# Nanobody mutations against a phage tail assembly protein

The target is a phage tail assembly protein from Sutterellaceae, or possibly one domain of it. The binder is a 123-residue nanobody (VHH), numbered sequentially along its chain rather than by an antibody scheme.

Target sequence: MASYVLKTPITVSGNRIEKVDLREPTFNEICDLGLPGDQTEPDGKLKLLRKYLVVCSGLPEEAVGALGIRDAMALIGKVSDFFTSTD

Starting nanobody: QVQLQESGGGLVQAGGSLRLTCALSERIFRFKELGWFRQPPGKEREFVASLEAFTGFAHYTDSVKGRFTISRDNAENTLYLQMNSLKTEDTAVYYCAARRGRGGRTESGFDYWGQGTQVTVSS

This is the structural model for those sequences.
């Protein structure tokens, strides 16, 4: 579980979101989605990264799509940390 | 213990090509970023290229954009640097490097290093 305070808050179904909590993806989720680094097409890579944010945050896709780029990239960095964590 | 081993260096004429290989002792996805640095004669070690393990995004210093390509093979646990259109200015010892944590694309930002492989570009 990781938390991140948005630089630019977003609105989800009328509710203001200022902080995003991320959970680890499950093994099945990784298997179903695949790894972004194995994508050969740039568009496919970005769409897959968006899917990882949806899965790990629990936010709807349109809310994830509304994130500012700095927040989106920071959250993607947090997701990548789940793969390198040593606890 | 993390080990990185470079190979593929050598002597090449300007305009030529060379492919560097870095074998890693751990799976590539255990790192946040893998990269290549170089140390020209009498100069500090400088960033060349890197690859974010999870996203697959590549980053290049301006002087090598369009000429060098970083890539990897997850199954072989190997990082590559394809160097095309080589110039005498590309002469250096090339180092494979990796990081697990936060860090810039600078020498101090990477934690694990290979021993280096010499690339010499003759005119």
């Amino acid at each position: 579980m990781a938390s991140y305070v948005l630089k630019t808050p977003i609105t989800v179904s009328g509710n203001r979101i200022e902080k995003v909590d991320l959970r680890e993806p499950t093994f099945n989720e990784i298997c179903d989605l695949g790894l972004p680094g194995d994508q050969t097409e740039p568009d496919g890579k970005l769409k897959l990264l968006r899917k990882y944010l949806v899965v790990c945050s629990g936010l709807p896709e349109e809310a994830v799509g509304a994130l500012g780029i700095r927040d989106a990239m920071a959250l993607i960095g947090k997701v990548s940390d789940f793969f390198t964590s040593t606890d | 213990q993390v080990q990185l081993q470079e190979s593929g260096g050598g002597l090449v004429q300007a305009g030529g090509s060379l492919r560097l290989t870095c074998a890693l002792s751990e799976r590539i996805f255990r790192f946040k970023e893998l990269g290549w640095f170089r140390q020209p004669p009498g100069k500090e070690r400088e960033f060349v290229a890197s690859l974010e393990a999870f996203t697959g995004f590549a980053h290049y210093t301006d002087s090598v954009k369009g000429r060098f390509t970083i890539s990897r093979d997850n199954a072989e646990n190997t990082l590559y640097l394809q160097m095309n259109s080589l110039k005498t200015e590309d002469t250096a010892v090339y180092y494979c490097a990796a990081r697990r944590g936060r860090g810039g694309r600078t020498e101090s930002g990477f934690d694990y290093w290979g021993q280096g492989t010499q690339v010499t570009v003759s005119s």

The site on the target combines helical residues (P36, G37, K45, L46, L49, Y52, M73, I76, G77, V79, S80, D81, F83) with loop residues (L35 and the tail from T84 to D87).

Every structure and effect here comes from a computed prediction, not a measurement. Each round mutates the best nanobody so far, called the reference, and is compared with it.

## Round 1: K32->R + G56->M

K32 in CDR1 hydrogen-bonds to target G77 and S80, forms a salt bridge with D81 and rests against T84. The backbone of G56 in CDR2 hydrogen-bonds to target K45. With this pair, predicted binding goes down. The variant cannot be placed reliably, and either larger side chain may be responsible. The starting design remains the reference.

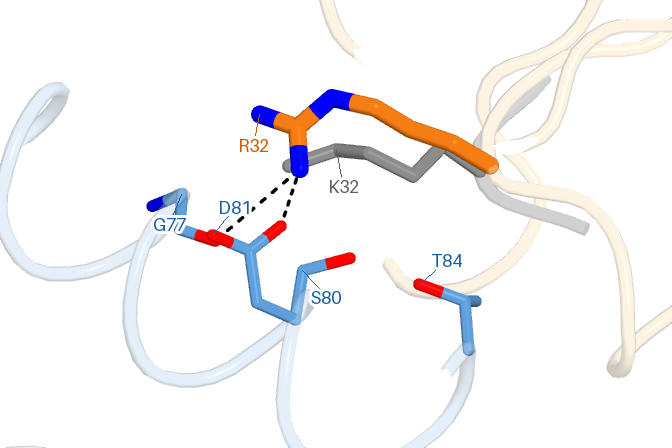
K32->R beside target G77, S80, D81 and T84, with the old side chain gray, the new one orange and target residues blue. In every panel, a dashed line is a polar contact in that particular model; the discussion ignores those that don't recur across predictions.

## Round 2: F29->L

F29 in CDR1 only grazes target F83 and T84. The leucine variant is predicted to bind better and becomes the reference. L29 nestles against target L35 and F83, suggesting that a smaller, more flexible hydrophobe fits this patch. The gain comes even though framework R72 loses its hydrogen bond to target G37 and its salt bridge with D38.

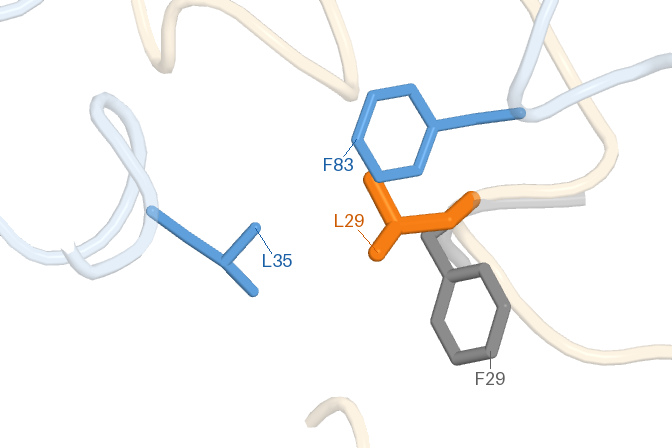
F29->L beside target L35 and F83.

## Round 3: L29->N + R30->I

L29 contacts target L35 and F83, while its CDR1 neighbor R30 lies against target T86. In silico, the pair should lower affinity sharply, and it is dropped. No dependable pose emerges. A polar amide probably suits the hydrophobic patch poorly, though I30 may contribute.

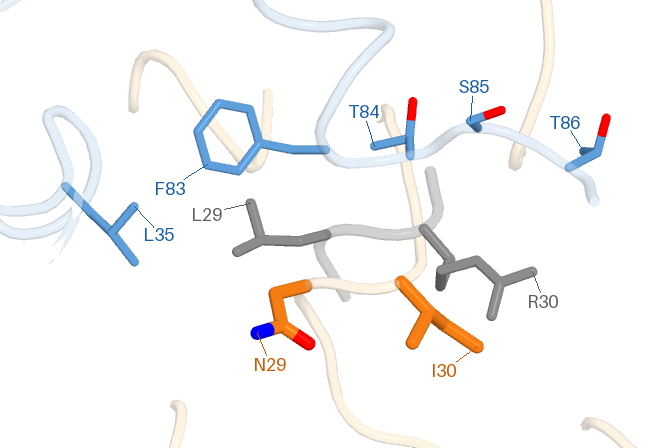
L29->N + R30->I near target L35, F83 and T86.

## Round 4: K32->R + T55->V

K32 makes its polar contacts with target G77, S80 and D81, and T55 in CDR2 touches target L49. Predicted binding falls, the pose is uncertain and the reference stands. Both arginine variants have now lost ground, hinting that its broad tip fits less well than lysine's, but neither isolates that mutation.

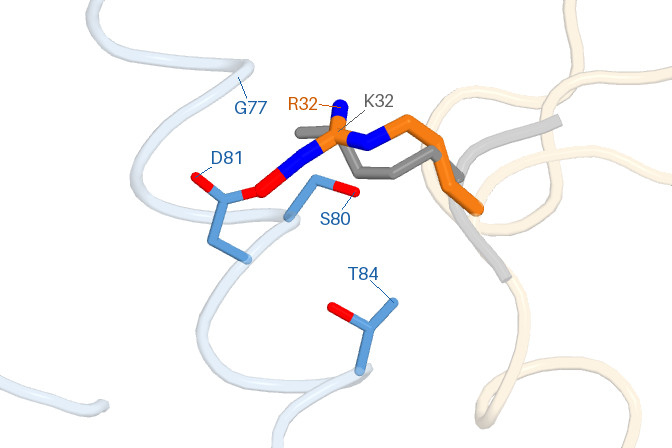
K32->R beside target G77, S80, D81 and T84.

## Round 5: A53->V

A53 in CDR2 has no consistent contact with the target. The valine variant is expected to bind worse and is set aside. Its placement is unreliable, and contacts do not explain the loss.

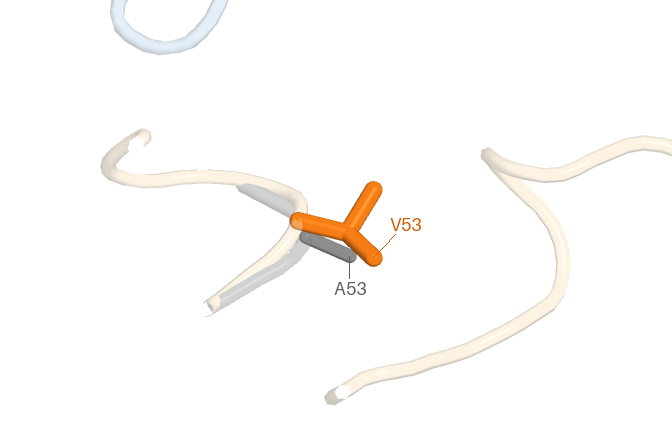
A53->V, with no target residue close enough to draw.

## Round 6: F57->I

F57 in CDR2 lies against target K45 and L49. In the model, isoleucine should lower affinity, so phenylalanine stays. The variant has no trustworthy pose. A branched side chain may cover this helical surface less well than a flat ring.

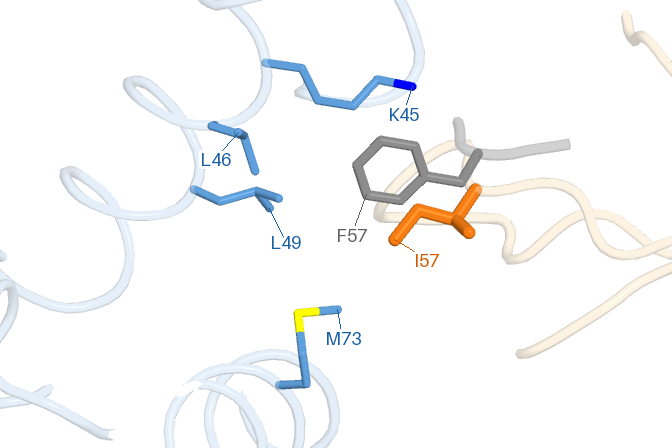
F57->I near target K45, L46, L49 and M73.

## Round 7: F54->Y + F57->Y

F54 in CDR2 sits among target P36, L49, Y52, V79, S80 and F83, with a backbone hydrogen bond to G37. F57 covers target K45 and L49. With two tyrosines, predicted binding drops steeply, and the variant is discarded. No convincing complex appears. Burying a hydroxyl in mostly nonpolar surroundings could be costly at either position.

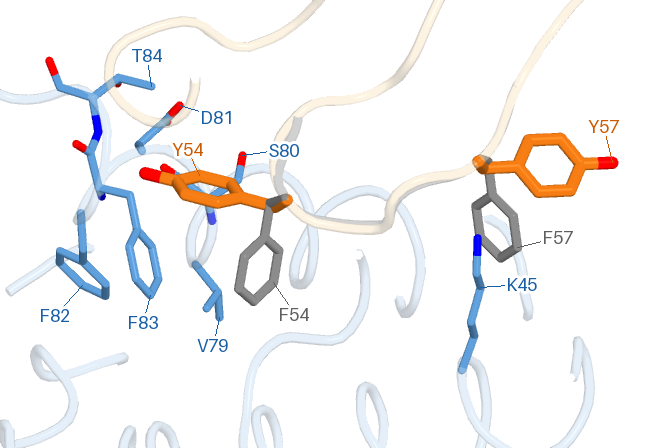
F54->Y + F57->Y laid onto the reference pose, near target K45, V79, S80 and F83.

## Round 8: L29->S + F57->W

L29 meets target L35 and F83, and F57 meets target K45 and L49. This variant is predicted to bind far worse and is not kept. With the pose unresolved, lost hydrophobic surface at 29 and excess bulk at 57 are both plausible causes.

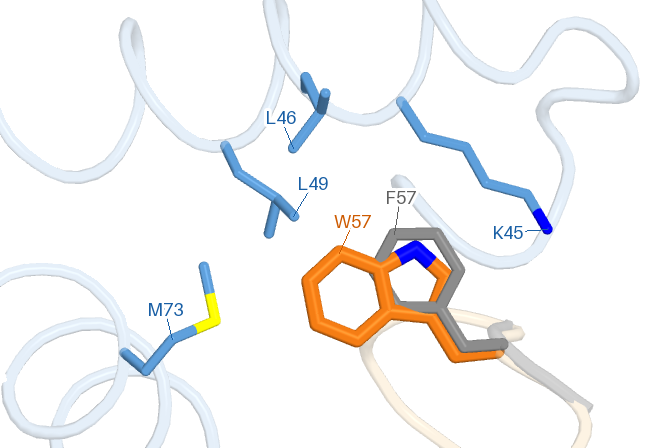
F57->W near target K45, L46, L49 and M73.

## Round 9: F31->Q + F57->Y

F31 in CDR1 just brushes target T84, while F57 rests on target K45 and L49. Computationally, the pair should lower affinity greatly, leaving the reference unchanged. Placement is again uncertain. Y57 recurs in a large loss, but F31 might also help to shape its own loop.

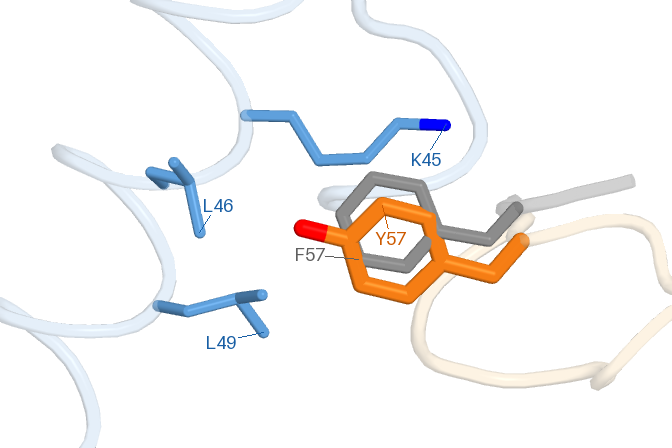
F57->Y near target K45, L46 and L49.

## Round 10: L29->F + R30->S

L29 touches target L35 and F83, and R30 touches target T86. Modelled binding goes down sharply, and the pair is rejected. There is no reliable pose to inspect. Restoring F29 undoes the gain of round 2, and serine may add to the cost.

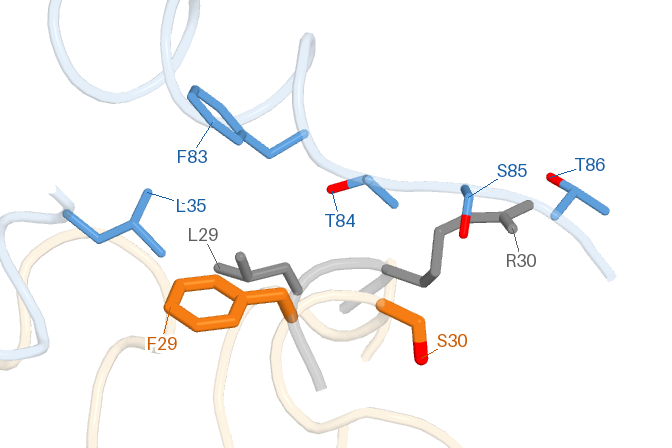
L29->F + R30->S near target L35, F83 and T86.

## Round 11: T55->A + G56->D

T55 contacts target L49, and G56 reaches target K45 through its backbone. This variant is predicted to bind better and becomes the reference. A55 still touches L49. D56 keeps the backbone bond, lies against target G37 and K45, and adds a salt bridge with K45.

Charge pairing is a likely reason, though the two mutations are not separated. Meanwhile, the K32 bond to target S80, the F54 bond to target G37 and the F57 contact with target K45 disappear.

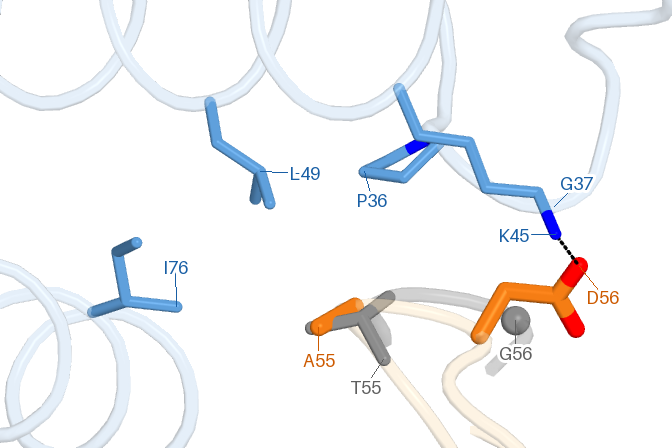
T55->A + G56->D near target G37, K45 and L49.

## Round 12: A58->T + R102->E

Neither A58 in CDR2 nor R102 in CDR3 holds a lasting target contact. In silico, the pair should raise affinity, and it is carried forward. The new residues make no consistent contact either, and K32 loses touch with target T84, so the contacts leave this gain unexplained.

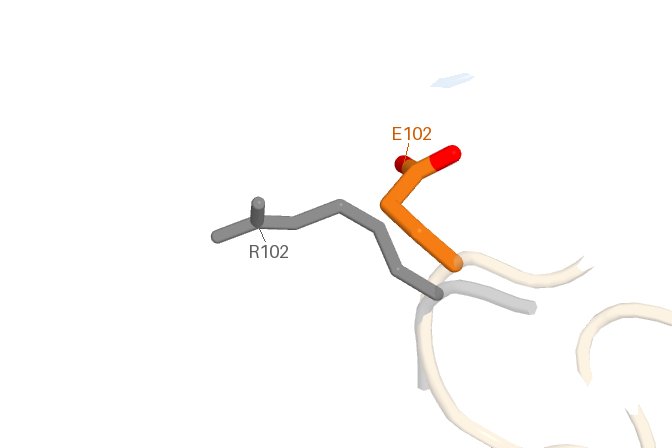
R102->E, with no target residue close enough to draw.

## Round 13: L29->A + F54->M

L29 covers target L35 and F83, while F54 occupies the pocket formed by target P36, L49, Y52, V79, S80 and F83. Predicted binding falls heavily, and the reference holds. The variant finds no dependable pose, perhaps because both replacements fill their hydrophobic sites less completely.

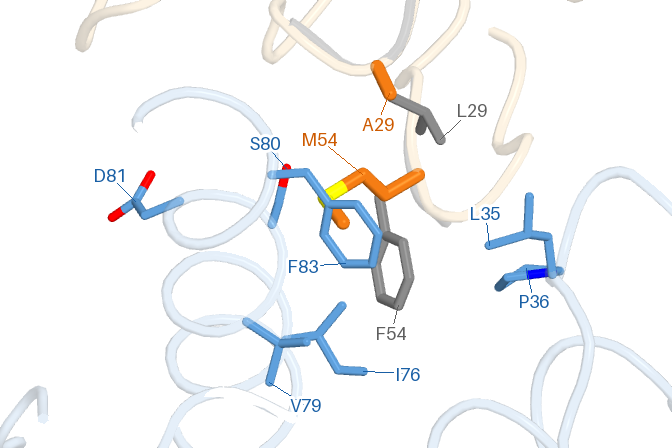
L29->A + F54->M laid onto the reference pose, near target L35, P36, V79 and F83.

## Round 14: L29->F

L29 still sits against target L35 and F83. The phenylalanine variant is expected to bind worse, so leucine stays. F29 reaches both residues, but K32 loses its hydrogen bond to the target G77 backbone. The larger ring may shift CDR1, which would agree with round 2.

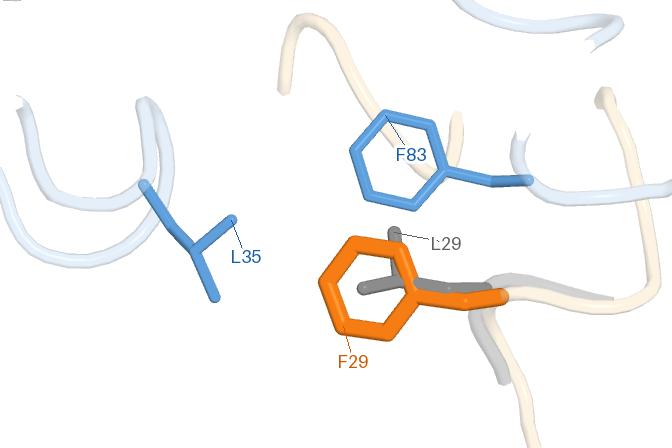
L29->F beside target L35 and F83.

## Round 15: R30->G + R100->K + G101->R

R30 now forms a salt bridge with target D87. In CDR3, R100 skims target T84 and G101 has no stable contact. In the model, the trio should raise affinity, and it becomes the reference.

G30 makes a backbone-to-backbone hydrogen bond with target S85. K100 bonds to S85 and takes over the D87 salt bridge, while R101 stays unengaged. In CDR1, E26 gains a hydrogen bond to target S85, R27 gains one to the target F83 backbone, and K32 regains target S80. Removing the side chain at 30 may let the tail settle closer, but no mutation can be credited alone.

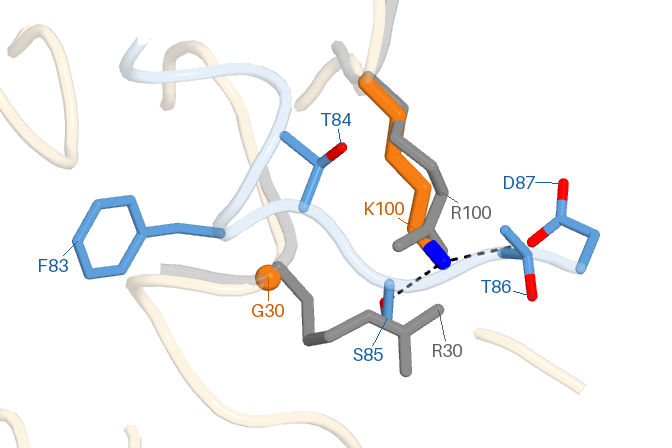
R30->G + R100->K beside the target stretch from F83 to D87.

## Round 16: R27->M + K100->T

R27 hydrogen-bonds to the target F83 backbone, and K100 engages target S85 and D87. With this pair, computed binding goes down, and it is dropped. M27 has no lasting contact, T100 only grazes target T84, and E26 loses target S85. Methionine's side chain cannot donate a hydrogen bond and threonine is short and uncharged, so both may loosen the hold on the tail.

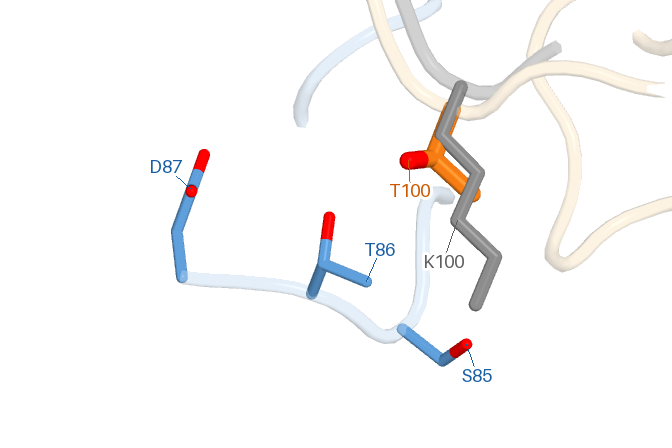
K100->T near target S85, T86 and D87.

## Round 17: G30->Y

G30 pairs its backbone with that of target S85. The tyrosine variant is predicted to bind worse, and glycine stays. Y30 leans on S85 and hydrogen-bonds to target D87, and L29 picks up contact with target F83. However, E26 and K100 both lose their bonds to S85, suggesting that the ring disrupts more than it adds.

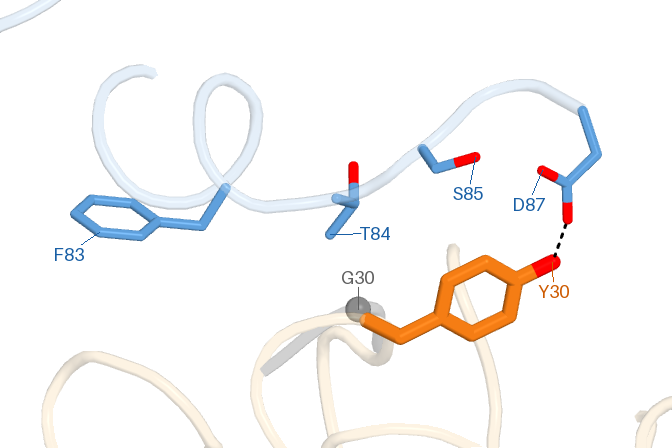
G30->Y near target F83, T84, S85 and D87.

## The resulting design

The best design is the round 15 reference, carrying F29->L + R30->G + T55->A + G56->D + A58->T + R100->K + G101->R + R102->E. It is predicted to bind far better than the start, with a confidently modelled interface.

Final nanobody: QVQLQESGGGLVQAGGSLRLTCALSERILGFKELGWFRQPPGKEREFVASLEAFADFTHYTDSVKGRFTISRDNAENTLYLQMNSLKTEDTAVYYCAARKREGGRTESGFDYWGQGTQVTVSS

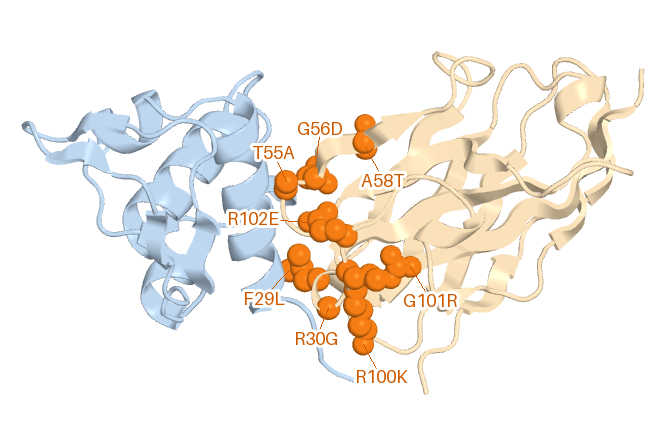
The final complex, with the target pale blue, the binder pale orange and side chains that differ from the start as orange spheres.

## What the target wants from a binder

The predictions favor a hydrophobic center. Binder F54 fills the pocket around target P36, L49, Y52, V79 and F83, binder F57 covers target L46 and L49, and binder L29 meets target L35. Single mutations support leucine over phenylalanine at 29 and phenylalanine over isoleucine at 57.

Around that center, they favor complementary charges: binder K32 at target D81, binder D56 (beside a small A55) at target K45, and binder K100 at target D87. The target's F83 to S85 stretch takes hydrogen bonds from binder E26, R27, G30 and K100, although E26 lies near the like-charged target D87. These preferences rest on combined mutations and modelled contacts.

The predictions argue against valine at binder position 53 and tyrosine at 30. Less firmly, because these changes came in pairs, they also disfavor small or polar residues at 29, arginine at 32, replacing F54, tyrosine or tryptophan at 57, and removing the basic side chains at 27 and 100.